# Substitutions in a minibinder against a Moraxella isomerase

On 5-carboxymethyl-2-hydroxymuconate isomerase from Moraxella, the binder covered a largely helical surface where acidic side chains lie beside a hydrophobic patch. All structures and binding effects described here were computed, and none was measured.

Target sequence: MPHLTLELSKNLKIADEADLLLKLNTALFESGQFAQSKDIKSRVYHATDSLIGLGFDDGEHFVVAHLAIIAGRSDEIKADLVGRVMSVLQSEIGKSYKNVQYAVNLTELSSVYQKAIV

Starting binder, a 92-residue minibinder: GLLSKRERRQAEAAFRGLAAIILNNPDATPEELRERRRRAGFSPIFEAAAERLIEDAVAWLRERGLNRRDLTDAERDEVRRYMAERFAELLA

Folding the sequences together gives this model.
Amino acid sequence: MPHLTLELSKNLKIADEADLLLKLNTALFESGQFAQSKDIKSRVYHATDSLIGLGFDDGEHFVVAHLAIIAGRSDEIKADLVGRVMSVLQSEIGKSYKNVQYAVNLTELSSVYQKAIV
Amino acid sequence: GLLSKRERRQAEAAFRGLAAIILNNPDATPEELRERRRRAGFSPIFEAAAERLIEDAVAWLRERGLNRRDLTDAERDEVRRYMAERFAELLA
Repeated sequence: MPHLTLELSKNLKIADEADLLLKLNTALFESGQFAQSKDIKSRVYHATDSLIGLGFDDGEHFVVAHLAIIAGRSDEIKADLVGRVMSVLQSEIGKSYKNVQYAVNLTELSSVYQKAIV
Repeated sequence: GLLSKRERRQAEAAFRGLAAIILNNPDATPEELRERRRRAGFSPIFEAAAERLIEDAVAWLRERGLNRRDLTDAERDEVRRYMAERFAELLA
């Protein structure tokens, strides 16, 4: 079950976060890795405080994305998923911001991960 | 009917998902494509248009003697443009 979390530095403002998340979910679904689109869950967190490096520069920004998926996929598939997330982030955020550091991390969910629908 | 701004965004996402289902499963029959579309869980407001697009895309390829297994990049772009235009018509 893919979980996507975005962490945004304090001064990076997204005009339409729901639209960004929809584009991210769509790109993940397009990979063919997730048969049910509603299994893809995404959210954005805004840092109250953030800092890059050893100085203060309100014009520098970062985006860190964390993608968690069920284990067992090949490195090629994992790299494809990471690349799809990276591409959407750069394309969408790059429209409004320069000097953004983008990072996408992928983790594999525990073998005891559980999901339920009641 | 008229789609809200949010619904138009959902329509674009639904189209991208549907196009991926159609083009990335070249060996799937039309019924298998419809099953994958149903399992994918698109918004119900697009359900009729999505089912019709599967039929229309398969027919469009057949009329041109094209097979999803053997599309060139140009042919893939062409059918994708057809599908985008046709889906928009079906939602109008």

In the starting model, the binder's first helix ran along the target. Its R9 paired with target D16 and D19, A13 rested against L22 and T26, R16 and A20 met E30, and I21 touched F29. Further along the binder, R39 lay against target A35, A40 and F42 adjoined F29, and A40 hydrogen-bonded to S37.

## Round 1: R6D+R16H

The binder bearing R6D+R16H was predicted to engage the target far less tightly than the starting design, which remained the running best. Binder R6 had no lasting contact, whereas R16 lay across target T26 and formed a salt bridge with E30. The variant could not be placed reliably. A shorter, mostly neutral histidine would struggle to replace that bridge, though R6D may also have contributed.

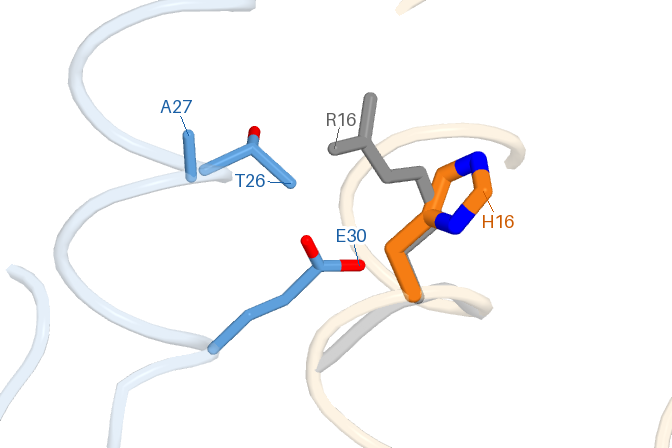
R16H near target T26, A27 and E30, with the old side chain in gray, the new one in orange and target residues in blue. Throughout, dashed lines are the polar contacts of just the one model drawn; the discussion ignores those that don't recur across predictions.

## Round 2: G41D

Our model estimated that G41D boosted binding. In a binder loop, G41 had only grazed target S37 and K38. Aspartate lay against K38 and formed a salt bridge with it, while a backbone hydrogen bond linked the residue to S37. Offering a negative partner to this lysine probably explained the gain, and G41D was carried forward.

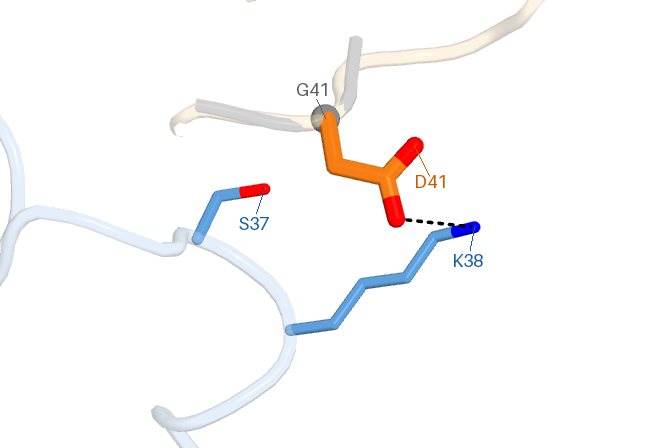
G41D beside target S37 and K38.

## Round 3: R9H+G17N

Engineered into the running best, R9H+G17N greatly loosened predicted binding and was discarded. Binder R9 had bridged target D16 and D19, and G17 had skimmed F29. No dependable complex emerged for the variant. A polar asparagine might fit poorly against the aromatic ring, but its effect could not be separated from that of histidine.

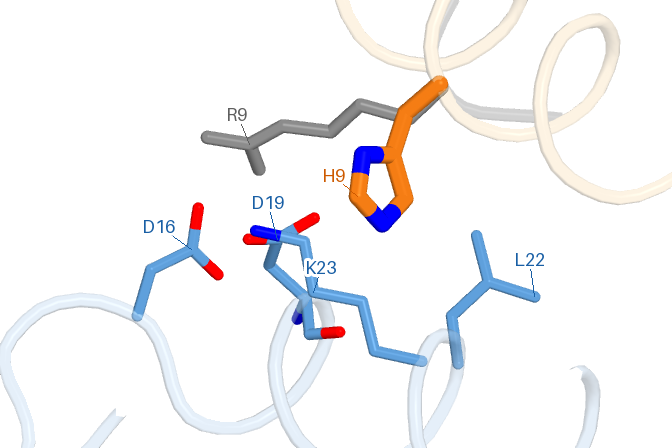
R9H, laid onto the earlier design's pose, with target D16, D19, L22 and K23.

## Round 4: G17A+F46P

The predicted affinity for G17A+F46P improved, and both substitutions joined the running best. Alanine on the binder's first helix settled against target F29, which glycine had hardly reached. Loop position 46 had no persistent contact before or after. Elsewhere, binder K5 gained a salt bridge with target D16, and N24 a hydrogen bond to the backbone of E30. A small, helix-favoring methyl group plausibly suited F29, though the credit belonged to the pair.

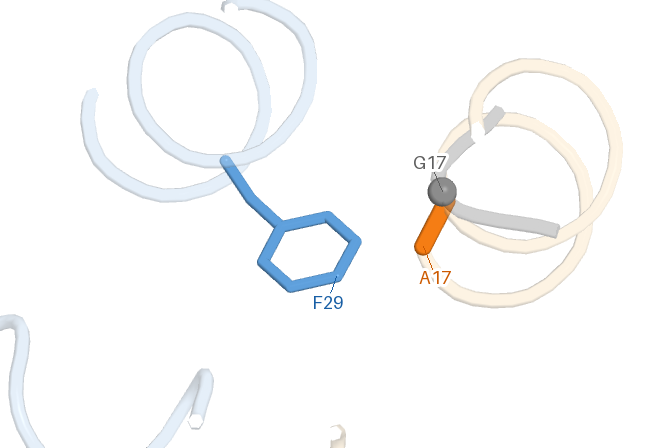
G17A next to target F29.

## Round 5: P44G+W60Y

For predicted binding to the target, P44G+W60Y was highly beneficial, and both were kept. Neither binder position, 44 in a loop or 60 in the third helix, held a stable contact with the target before or after. The contacts therefore did not explain the gain, although a change in the binder's own conformation was possible.

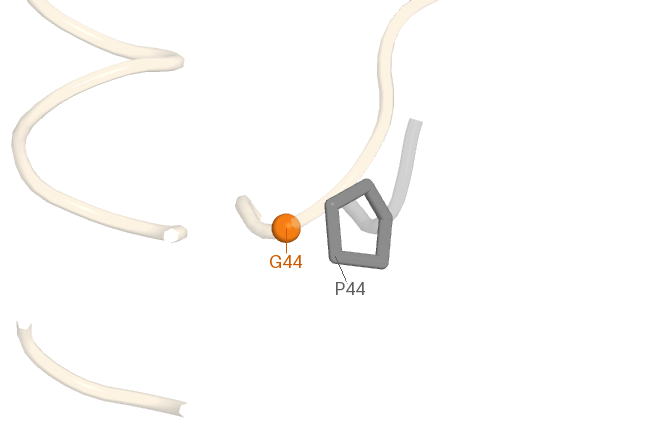
P44G, with no target residue close enough to be drawn.

## Round 6: R39I

The computed binding call for R39I was essentially no change, so R39 stayed. On the binder's second helix, both arginine and isoleucine leaned against target A35. This suggested that the contact relied on the hydrocarbon part of the side chain, with little need for positive charge.

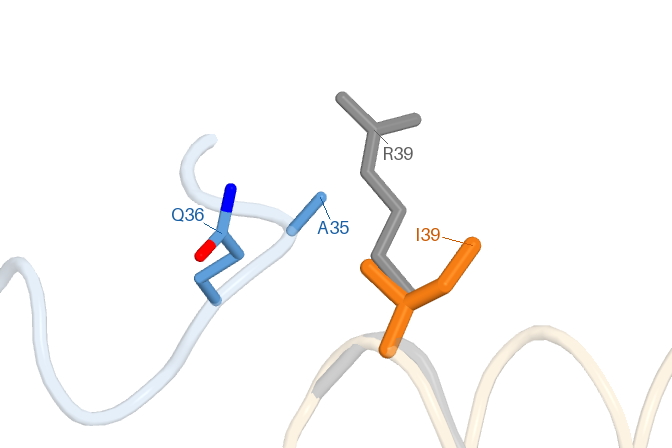
R39I near target A35 and Q36.

## Round 7: N24R

The binder bearing N24R was expected to engage the target less tightly than the running best and was set aside. On the first helix, N24 had hydrogen-bonded to the backbone of target E30. Arginine bonded to the backbone of S31 instead and rested against S31 and G32. These new contacts apparently did not make up for the short asparagine's link.

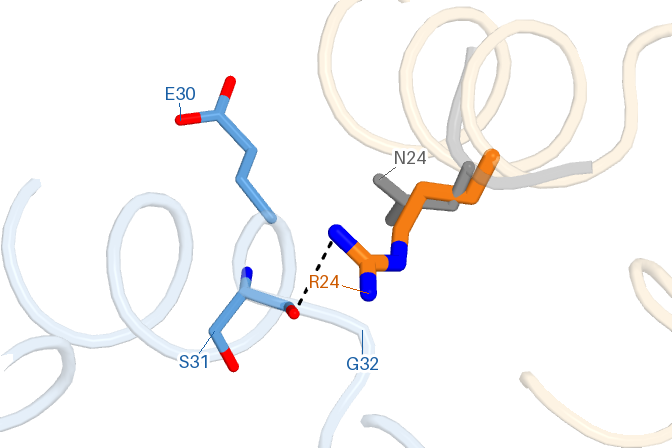
N24R with target E30, S31 and G32.

## Round 8: R9T+R16K

Our model estimated that R9T+R16K sharply diminished binding, and the pair was dropped. Binder T9 hydrogen-bonded to target D19 and touched L22, but lacked arginine's salt bridges with D16 and D19. K16 still lay along T26 and E30, without the salt bridge to E30. Ion pairing thus disappeared at both positions, and either loss could have mattered.

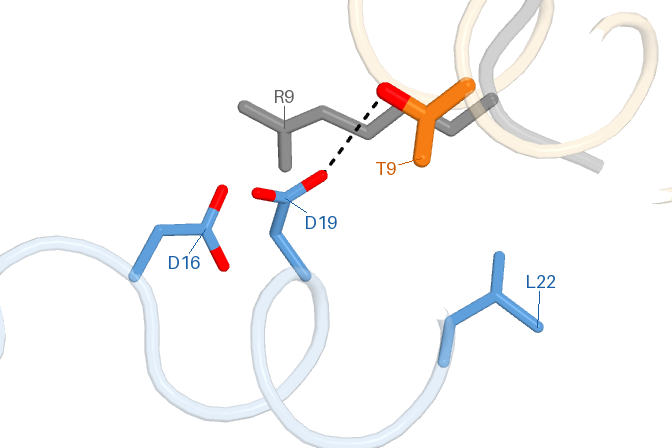
R9T with target D16, D19 and L22.

## Round 9: A17F+A40W

Engineered into the running best, A17F+A40W severely weakened modelled binding and was not retained. Both binder alanines had nestled against target F29, and A40 also made backbone hydrogen bonds with A35 and S37. The variant's position on the target was uncertain. Large aromatic rings probably crowded this close approach, though neither was tried alone.

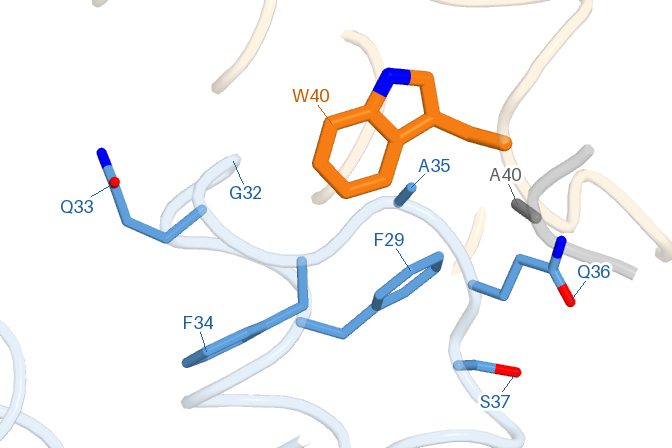
A40W with target F29 and the stretch from G32 to S37.

## Round 10: R9K+R16K

The predicted affinity for R9K+R16K was badly compromised, leaving the running best in place. Binder K9 preserved the salt bridges with target D16 and D19, but K16 touched only T26, having lost E30. Binder A40 also lost its backbone bond with target A35. Suspicion fell on position 16, where arginine's longer reach and broad guanidinium group may suit E30 better than lysine's amine.

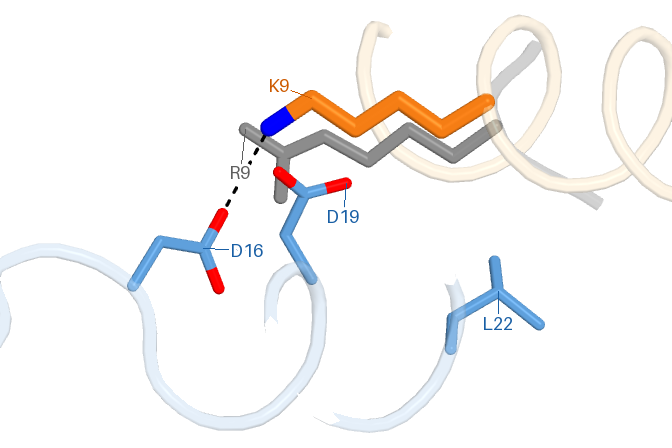
R9K with target D16, D19 and L22.

## Round 11: A13N+N24H

For predicted binding, A13N+N24H was very harmful, and neither substitution was kept. Binder A13 had fitted against target L22 and T26, while N24 bonded to the E30 backbone. The model found no convincing arrangement for the variant. Asparagine may have been too large or polar beside L22, and histidine may have disrupted the hydrogen bond.

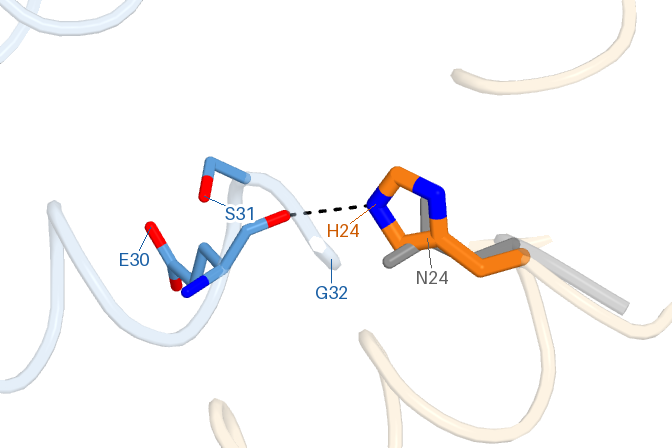
N24H near target E30, S31 and G32.

## Round 12: R9W

The computed binding call for R9W was about even, and the running best kept R9. Tryptophan gave up the salt bridges with target D16 and D19 but spread against D16, A18 and D19. Its broad ring seemingly compensated. Positive charge at binder position 9 thus looked dispensable, which further implicated R16K in rounds 8 and 10.

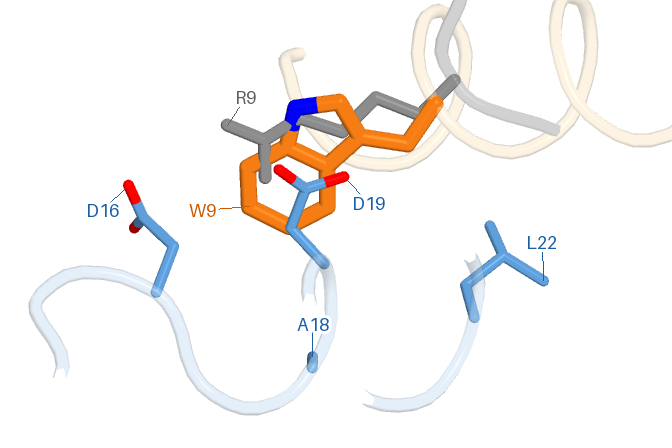
R9W with target D16, A18, D19 and L22.

## Round 13: N24I

The binder bearing N24I was predicted to hold the target less tightly than the running best, so N24 remained. Isoleucine, whose side chain cannot hydrogen-bond, lost the link to the target's E30 backbone and only brushed E30, S31 and G32. As with arginine, the decline suggested that this particular bond was useful.

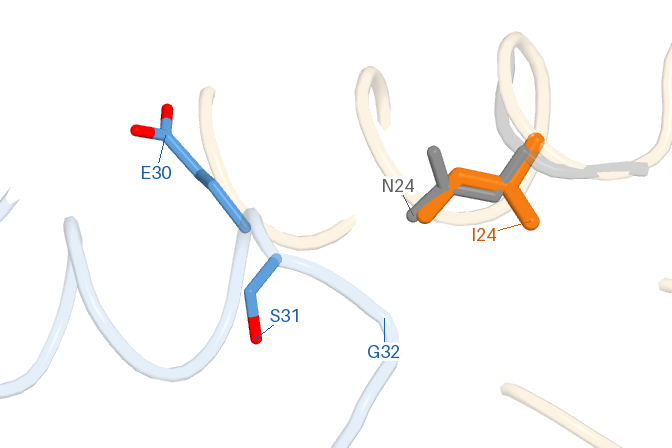
N24I with target E30, S31 and G32.

## Round 14: R39E+D41V

Our model estimated that R39E+D41V greatly diminished binding, and the pair was discarded. Binder E39 left target A35 and only grazed Q36. V41 lost aspartate's contacts with S37 and K38, and A40's backbone bond with A35 also vanished. Losing the salt bridge gained in round 2 was a likely cause, though glutamate may have added to the cost.

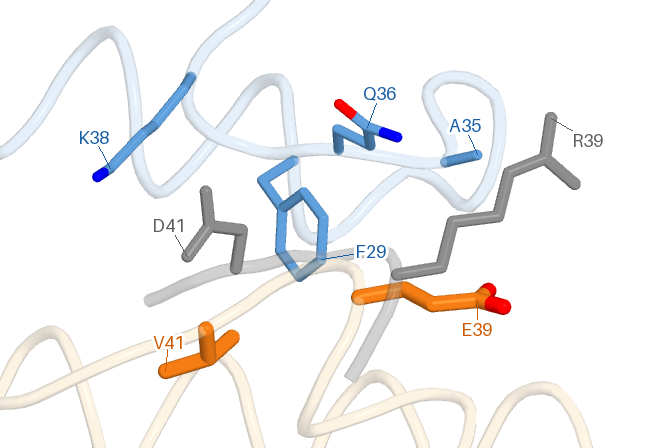
D41V and R39E with target F29, A35, Q36 and K38.

## Round 15: A13G+A20L

Engineered into the running best, A13G+A20L markedly loosened predicted binding and was dropped. Binder A13 had contacted target L22 and T26, and A20 had sat against E30. No trustworthy placement was obtained. Glycine removes a methyl group and can destabilize a helix, while leucine might crowd E30, so either could have been responsible.

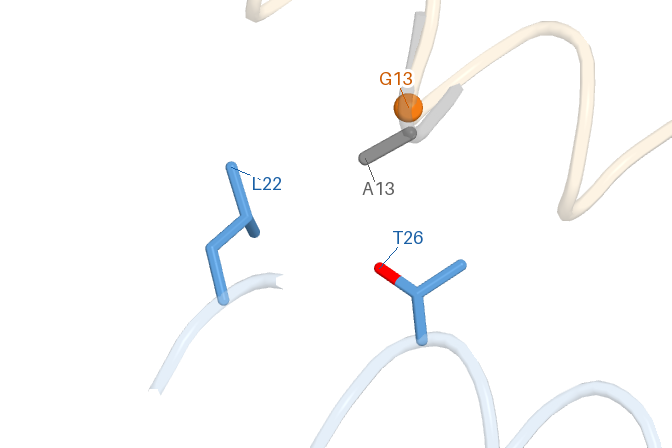
A13G, laid onto the earlier design's pose, with target L22 and T26.

## Round 16: R16K+R39Y

The predicted affinity for R16K+R39Y was severely compromised, and the running best stood. Binder R16 had engaged target T26 and E30, and R39 had touched A35, but the variant had no well-defined binding mode. The result fitted the earlier losses involving R16K, although tyrosine's share was unknown.

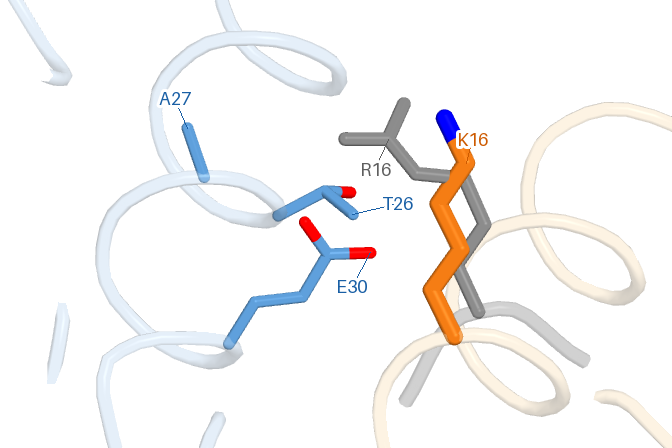
R16K near target T26, A27 and E30.

## The overall best design

The best design came from round 5 and carried G17A, G41D, P44G, F46P and W60Y. It was predicted to bind far better than the start, with a confidently modelled interface.

Final sequence: GLLSKRERRQAEAAFRALAAIILNNPDATPEELRERRRRADFSGIPEAAAERLIEDAVAYLRERGLNRRDLTDAERDEVRRYMAERFAELLA

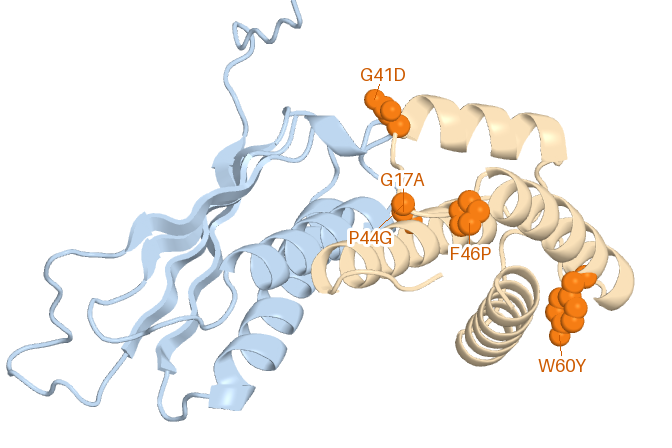
The final complex, with the target in pale blue, the binder in pale orange and side chains that differ from the start as orange spheres.

## What the target wants from a binder

The predictions favor aspartate at binder position 41, facing target K38, and asparagine at 24, bonding to the E30 backbone. Single substitutions supported both. They also favor arginine at 16 for the salt bridge with E30, since every replacement fared much worse, though always alongside another substitution.

Where the binder approaches target L22, T26, F29 and E30, the predictions favor alanines at 13, 17, 20 and 40. Paired substitutions argued against larger residues there, and against glycine at 13. Binder I21, which also covers F29, was never varied.

Binder position 9 tolerated arginine or tryptophan, and 39 tolerated arginine or isoleucine, so both appear to need surface contact more than positive charge. Away from the interface, the predictions favor G44 with Y60, and P46 as introduced with A17, for reasons the contacts did not reveal.